# Nanobody mutants against a DUF3577 domain-containing protein

The starting design is a nanobody that sits across a helix, several strands and the adjoining loops of a DUF3577 domain-containing protein from Gammaproteobacteria.

Target sequence: MTTQTSTQYFNLHTTGIGYLNGIRQVQPKKGEPFWACRVAALTGSADKPEYRYFDMNIVGDETAKLVQRCQDAVEANKKVLISFVMSDLWVDTFTYSTNTQHHKKGDTGVALKGRLIRIKSIKIDGELRYQETRKDESA

Starting nanobody: QLQLVESGGGLVQAGGSLRLSCTASGSTWKMGWFRQGPGKEREFVASIRTDGNSTYYVDSVKGRFTISRDNAKNTLYLQMNSLKSEDTAVYYCAAIVLDSPQLEYHWGKGTRVTVSS

Modelled complex:
Amino acid sequence: MTTQTSTQYFNLHTTGIGYLNGIRQVQPKKGEPFWACRVAALTGSADKPEYRYFDMNIVGDETAKLVQRCQDAVEANKKVLISFVMSDLWVDTFTYSTNTQHHKKGDTGVALKGRLIRIKSIKIDGELRYQETRKDESA
Amino acid sequence: QLQLVESGGGLVQAGGSLRLSCTASGSTWKMGWFRQGPGKEREFVASIRTDGNSTYYVDSVKGRFTISRDNAKNTLYLQMNSLKSEDTAVYYCAAIVLDSPQLEYHWGKGTRVTVSS
């Protein structure tokens, strides 16, 4: 007698550290609201860092609560640094609706997208405010 | 391009007051004020979210500055009371629009505030 109850997922994960911004609740036309954020992920060398910007849908109640705890700090323009796991990774295109110094209205832009599935640590203005306890999966 | 037009800057004595205004040419998700003093980097002053009316201030202006908005006019205000010489700066209106996946501030050209002793 054997019961198969698991759902198998393919894991396409990206880990990194980055600055958290753009915390907002999104109301789709159909379905329940969900939380979203943007992360300026750090890349390159520590003395000449570069950024890659990700627009993330937040997945899971625990992750969403952690992000929501950062709302006041982000809105006050504090530096909120997270260590994170993002799943999936896809690209959307869009049409710019305004001019900026880097593009004109009507230009095609590219958005890097993902799902924020896990926050491993949070620093606000350099102070550690959250640290995940070690999990069997992450060890 | 989203246009942000500041006004209300000027010369004022220490202890005095000024009211800055900023009119946006379109809808915004978040607006705020930044300032840049002589030889300094641009720093955050205050912000307000247009969808929730929450306000945020840097500690050095808390209790003296009040940010507010008029959504019908797409206009942001900064009431600055009890001004000090260290408040001397170019004040920039800034806004975020949610129609781009890059959450970057759009900037006005700035309005100068000079606080004299």
């Amino acid at each position: 007698m054997t019961t198969q109850t698991s759902t198998q997922y393919f894991n396409l994960h990206t880990t990194g550290i980055g600055y958290l911004n753009g915390i907002r609740q999104v109301q789709p036309k159909k379905g329940e609201p969900f939380w979203a954020c943007r992360v300026a992920a750090l890349t390159g060398s520590a003395d000449k860092p570069e950024y890659r910007y990700f627009d993330m849908n937040i997945v899971g109640d625990e992750t969403a609560k952690l992000v929501q705890r950062c709302q006041d700090a982000v809105e006050a323009n504090k530096k909120v640094l997270i260590s994170f796991v993002m799943s999936d990774l896809w690209v959307d295109t869009f049409t710019y609706s305004t001019n900026t110094q880097h593009h004109k209205k009507g230009d095609t832009g590219v958005a890097l997208k993902g799902r924020l599935i896990r926050i491993k640590s949070i620093k606000i203005d350099g102070e550690l405010r959250y640290q995940e306890t070690r999990k069997d999966e992450s060890a | 391009q989203l246009q942000l037009v500041e006004s209300g800057g000027g010369l004022v004595q220490a202890g005095g007051s000024l009211r800055l205004s900023c009119t946006a040419s379109g809808s915004t998700w978040k607006m705020g004020w930044f300032r840049q003093g002589p030889g300094k980097e641009r720093e955050f002053v205050a912000s307000i979210r247009t969808d929730g009316n929450s306000t945020y201030y840097v500690d050095s202006v808390k209790g003296r500055f009040t940010i507010s908005r008029d959504n019908a006019k797409n206009t942001l205000y900064l009431q600055m009371n009890s001004l000090k010489s260290e408040d001397t700066a170019v004040y920039y209106c800034a806004a975020i629009v949610l129609d781009s996946p890059q959450l970057e501030y759009h900037w006005g050209k700035g309005t100068r505030v000079t606080v004299s002793s």

Numbering runs sequentially along each chain, not by an antibody scheme, and residues belong to the binder unless marked as the target's. At the helix, K30 and R49 form salt bridges with target E75, S47 hydrogen-bonds to its backbone, and F34, F44 and Y56 pack nearby. W29 rests against target G22 and R24. The third binding loop, CDR3, reaches target R38, Y53, F94 and S97.

All structures here are predictions, and every outcome is computed from their interfaces rather than measured. Each mutant is made from and compared with the template, the best design so far.

## The middle of CDR3

S100F and P101F, made together, rank worse. In the template, the backbone of S100 hydrogen-bonds to target R38, and P101 lies against target F94 and A111. The mutant cannot be placed reliably. Two large rings may crowd the site, or the loop may need proline's rigidity, but the pair does not separate these effects.

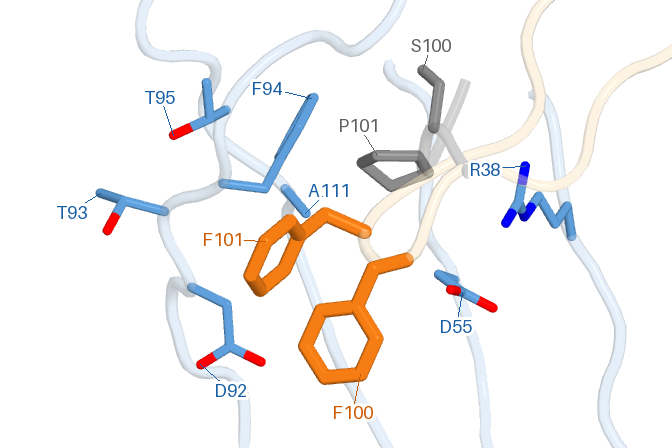
S100F and P101F laid onto the template's pose near target R38, F94 and A111, with old side chains gray, new ones orange and target residues blue. Only one of the repeated predictions is pictured each time, with dashes for its possible hydrogen bonds; the description keeps to bonds found in a majority of the models.

With L103I, the ranking stays about the same. Isoleucine touches target N21 and R38 just as leucine does, and L98 picks up contact with target R38. Either hydrophobic shape seems to fit, and the template keeps L103.

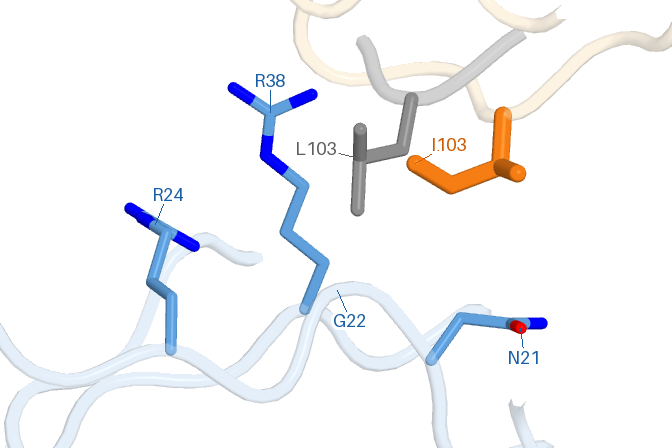
L103I beside target N21, G22, R24 and R38.

S100D is predicted to bind more tightly. The hydrogen bond to target R38 comes from the backbone both before and after, so the contacts do not explain the gain. A negative charge in the neighborhood of that arginine may be favorable, though no salt bridge appears. D100 enters the template.

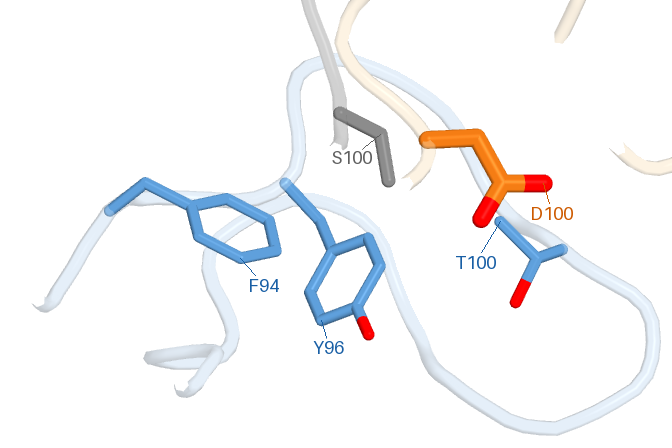
S100D with target F94, Y96 and T100.

## CDR2 and the CDR3 contact with target S97

R49N, in CDR2, ranks far worse. Arginine lies along target E75, pairs with its charge and hydrogen-bonds to the backbone of target I23. With asparagine, the model finds no dependable binding position, plausibly because a short, neutral side chain cannot link those two sites.

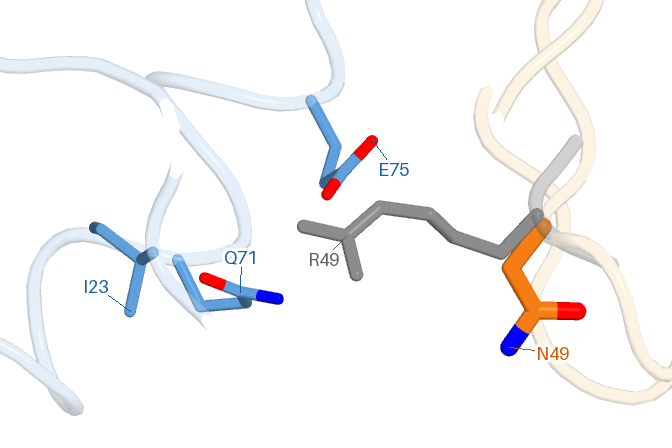
R49N near target I23, Q71 and E75.

D99N, in CDR3, is predicted to weaken binding sharply. Aspartate hydrogen-bonds to target S97, whereas asparagine holds no lasting contact. W29 also leaves target G22, and D100 loses its backbone bond to target R38. Since the two side chains are nearly the same size, the charged carboxylate, a stronger hydrogen-bond acceptor, probably matters.

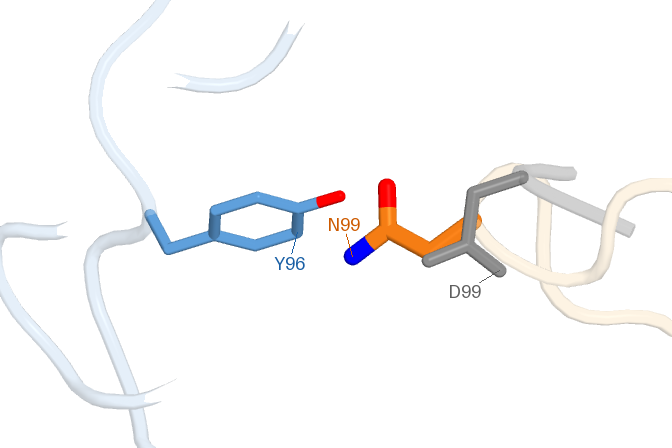
D99N near target Y96, with the old binder laid onto the new pose.

N53G, in CDR2, ranks better and is carried forward. Neither residue makes consistent contact with the target, so the interface offers no direct explanation. Glycine can adopt backbone angles that other residues find costly, which may ease this turn.

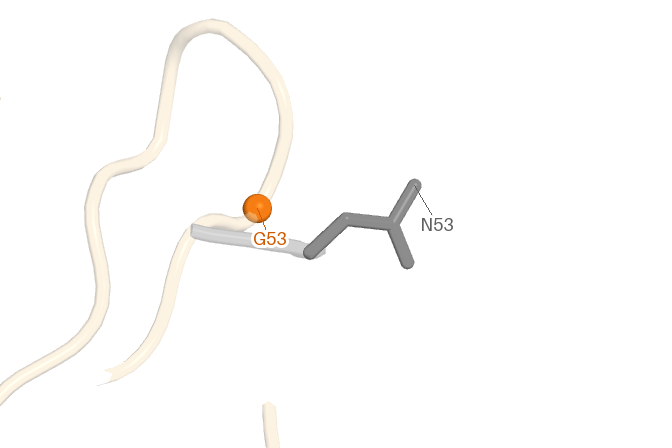
N53G with the old binder laid onto the new pose and no target residue close enough to draw.

D99I is expected to hurt a great deal. In the current template, aspartate hydrogen-bonds to both the side chain and the backbone of target S97. Isoleucine instead leans on target F94 and Y96, and the backbone bond from L2 to target T98 disappears. Hydrophobic packing apparently cannot repay the lost polar bonds.

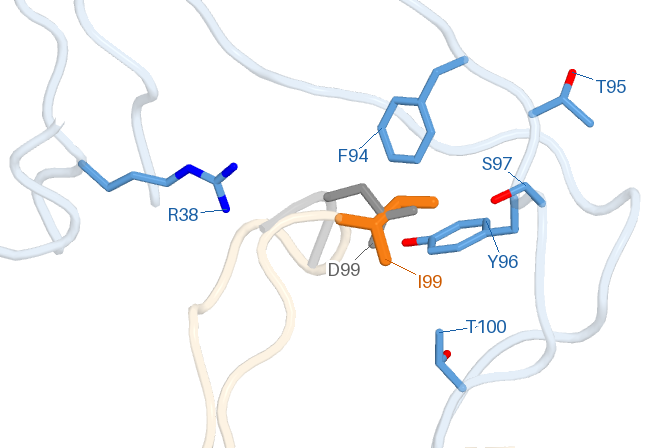
D99I among target F94, Y96, S97 and T100.

The R49K mutant is predicted to bind much more weakly. Lysine still touches target E75, but makes neither the salt bridge nor the bond to the backbone of target I23. Positive charge alone seems insufficient. Arginine's longer reach and flat group of hydrogen-bond donors probably let it serve both partners at once.

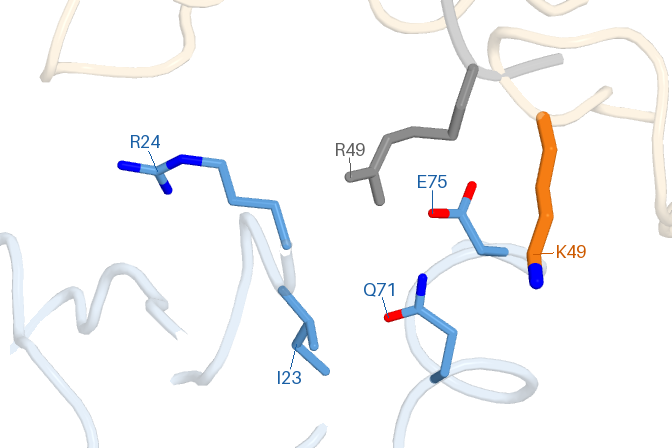
R49K with target I23, R24, Q71 and E75.

## CDR3, CDR1 and the helix-facing surface

D100T ranks worse. The backbone bond to target R38 survives, while the side chain shifts from target T100 to target Y96. L98 loses its packing against target R24 and its backbone bond to target R38, and L2 loses its bond to target T98. Removing the charge or adding a branch near the backbone may unsettle the loop.

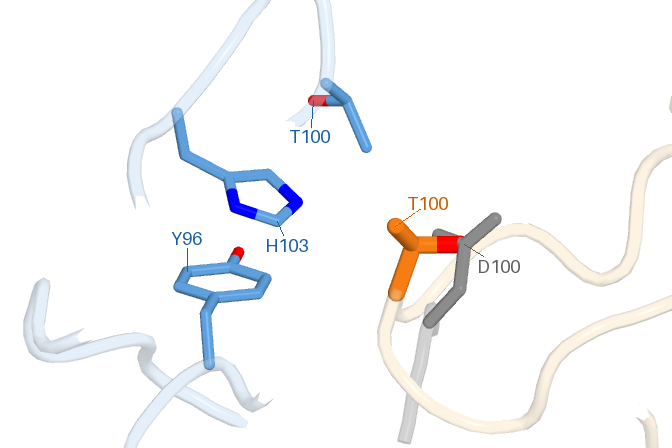
D100T near target Y96, T100 and H103.

Combining W29N in CDR1 with S47Y at the edge of CDR2 gives a far worse ranking. In the template, tryptophan covers target G22 and R24, and serine bonds to the backbone of target E75. The mutant's placement is uncertain. Losing a broad ring, forcing one into a small space, or both could be responsible.

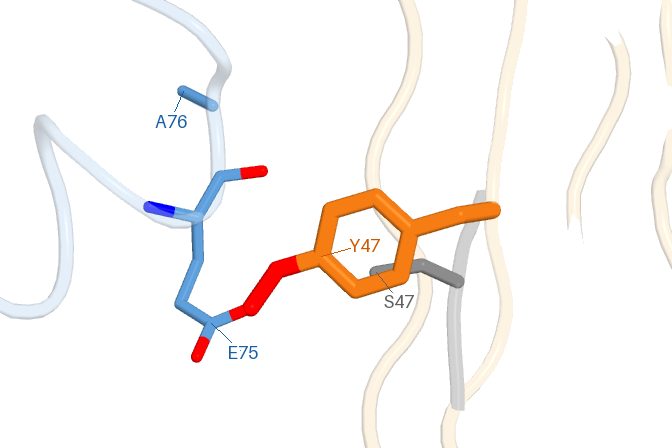
S47Y beside target E75 and A76.

H106S, at the end of CDR3, is expected to help. Histidine only grazes target T98 and N99, and serine has no persistent partner. Elsewhere, V97 gains contact with target T100 and D99 with target Y96, although L2 gives up its bond to target T98. The smaller residue may let CDR3 settle against the target loop. The template now carries S106.

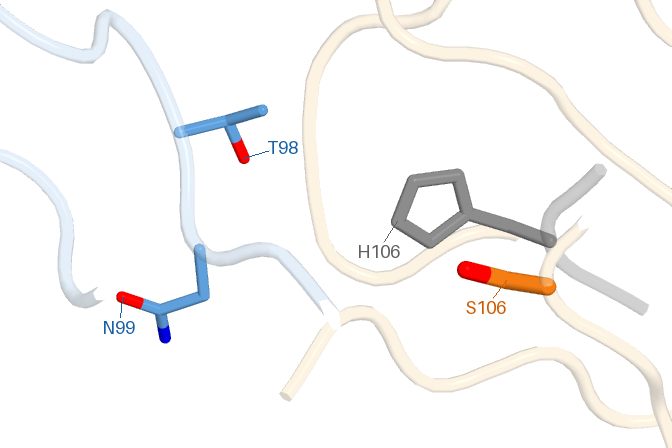
H106S next to target T98 and N99.

S27I in CDR1 with P101L in CDR3 is predicted to weaken binding greatly. Isoleucine packs against target T98, which serine only brushes. Leucine keeps proline's contact with target F94 but lacks the backbone bond to target R38 that P101 makes in this template. Contacts at the helix also shift: F44 trades target N77 for E75, S47 moves its bond from that glutamate's backbone to its side chain, and R49 stops packing against it. Losing proline could change how the whole binder sits, though neither mutation is tested alone.

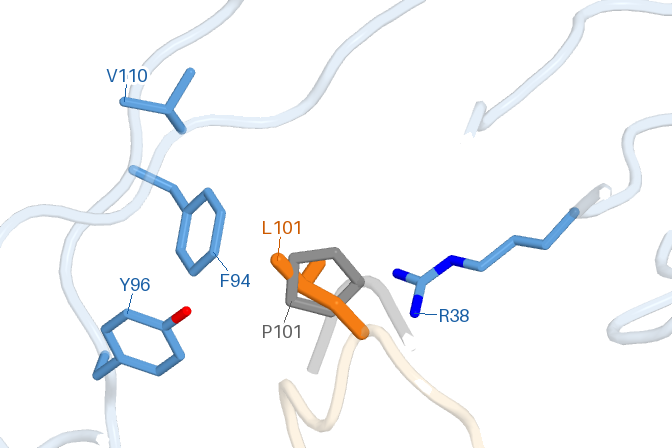
P101L among target R38, F94, Y96 and V110.

R49T ranks much worse. Threonine keeps none of arginine's contacts with target I23 and E75, and V97 comes away from target T100. As with asparagine, a short polar side chain appears unable to span the gap.

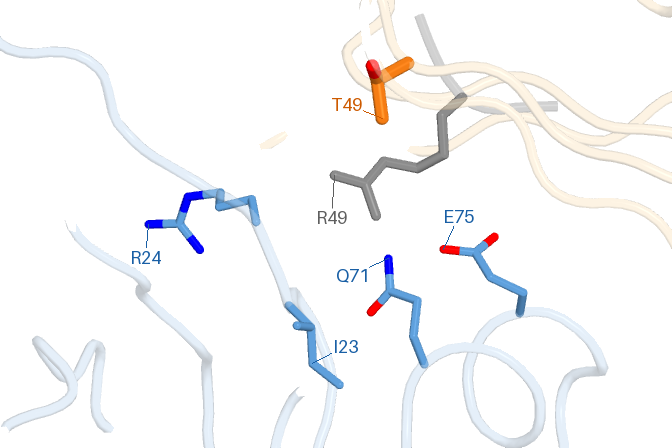
R49T facing target I23, R24, Q71 and E75.

The CDR3 pair V97P and Q102N is expected to hurt badly. The template sets V97 against target T98 and T100, and Q102 against target Y53, but the mutant yields no trustworthy pose. Proline removes a backbone hydrogen-bond donor and may distort the loop, while asparagine shortens the reach to the tyrosine. Either could contribute.

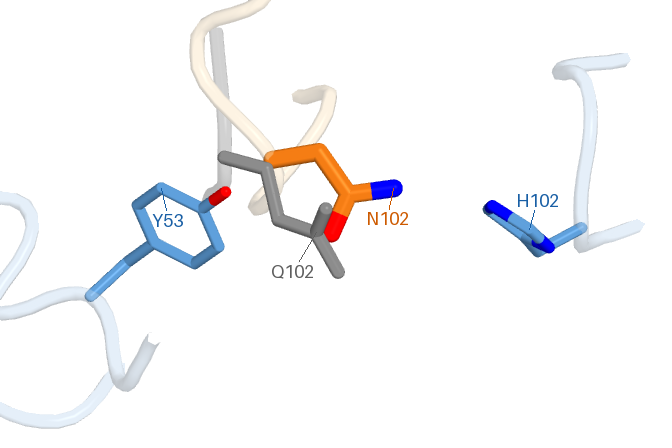
Q102N near target Y53 and H102.

## The acidic helix and the aromatic strands

Together, K30R in CDR1 and D99E in CDR3 are predicted to strengthen binding. Arginine keeps the salt bridge to target E75 and adds a hydrogen bond to target N21. Glutamate retains both bonds to target S97 and the contacts with target F94 and Y96, and now packs against that serine too. S27 gains contact with target T98 as V97 loses it. Both mutations preserve charge while extending reach, which may explain the gain, but neither can be credited alone. Both join the template.

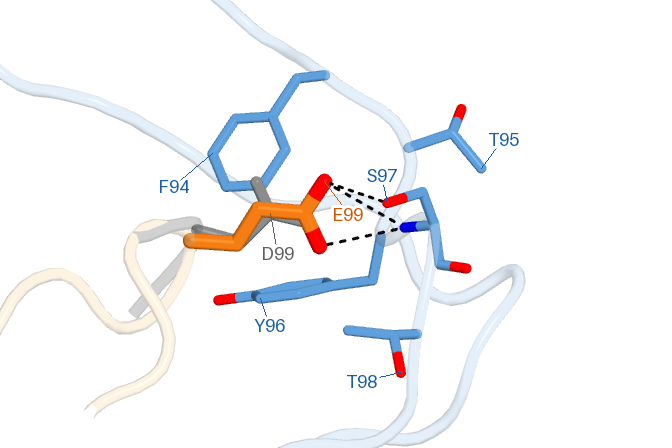
D99E alongside target F94, Y96, S97 and T98.

Y56E, just past CDR2, ranks worse. Tyrosine lies against target D72 and E75. Glutamate touches both, and target A76 as well, but brings its negative charge close to target D72. Repulsion likely outweighs the added packing. The contact between S27 and target T98 is also lost.

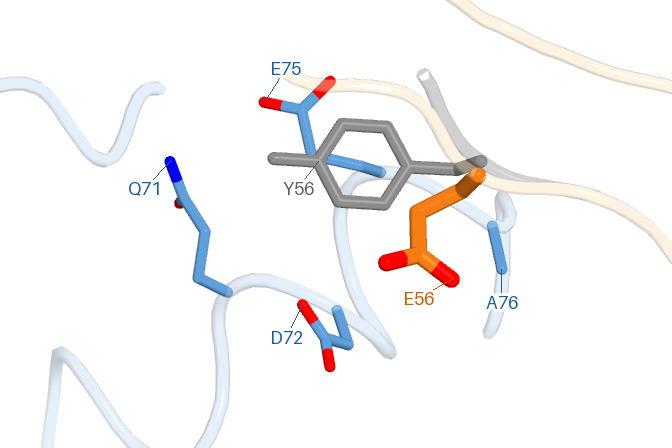
Y56E beside target Q71, D72, E75 and A76.

Q102S leaves predicted binding essentially unchanged. Serine still meets target Y53, and P101 now touches that ring too, perhaps making up for the smaller side chain. The template retains Q102.

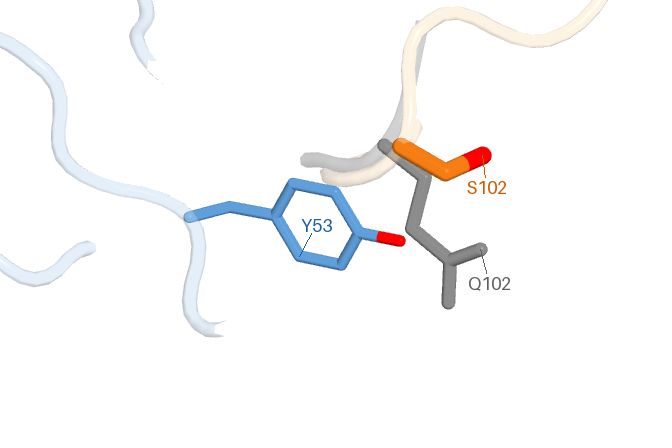
Q102S next to target Y53.

With R49E, the nanobody is predicted to bind far more weakly. Glutamate merely skims target I23 and R24, giving up arginine's hydrogen bond and salt bridge, and target E75 probably repels it. S47 and Y56 find new bonds to target E75 and Q71, respectively, but R30 loses target N21, F44 loses target N77 and S27 loses target T98.

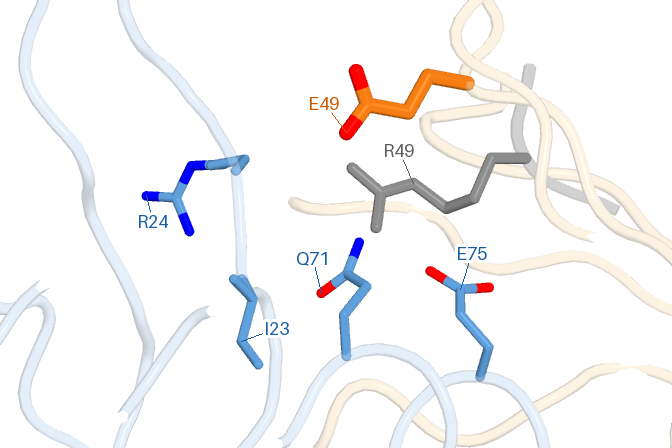
R49E near target I23, R24, Q71 and E75.

## The whole interface

The best design carries K30R, N53G, D99E, S100D and H106S. It ranks far better than the start, and its interface is predicted with confidence.

Final nanobody: QLQLVESGGGLVQAGGSLRLSCTASGSTWRMGWFRQGPGKEREFVASIRTDGGSTYYVDSVKGRFTISRDNAKNTLYLQMNSLKSEDTAVYYCAAIVLEDPQLEYSWGKGTRVTVSS

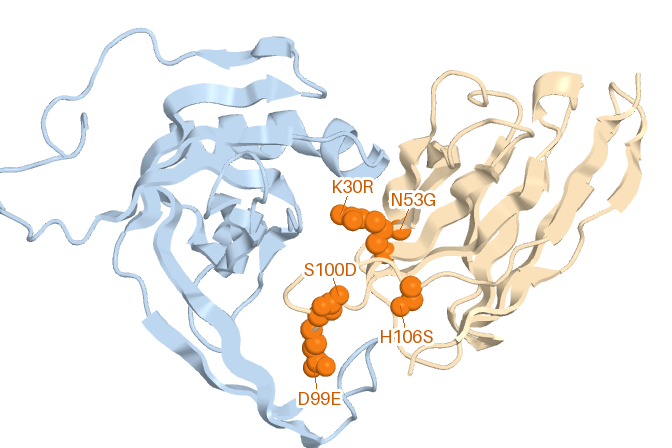
The final complex, with the target pale blue, the binder pale orange and the side chains that differ from the start as orange spheres.

At the target's acidic helix, the predictions favor arginine at binder position 49, linking target E75 to the backbone of target I23. Asparagine, threonine, glutamate and even lysine all rank far worse. A second positive residue at 30 shares target E75, and tyrosine at 56 is preferred to an acid. W29 and a small S47 are worth keeping, although they are tested only together.

In CDR3, the predictions favor a carboxylate at 99 to hydrogen-bond to target S97, with the pair E99 and R30 ranking best. Aspartate is preferred at 100, within a stretch whose backbone holds target R38. Both double mutants that remove P101 rank lower, so proline is the cautious choice there. Position 102 tolerates serine and 103 isoleucine, while small residues are favored at 53 and 106, away from direct contact.

The changes to avoid, by these predictions, are negative charge facing target D72 and E75, a neutral replacement at 99, and trading well-placed polar bonds for hydrophobic bulk.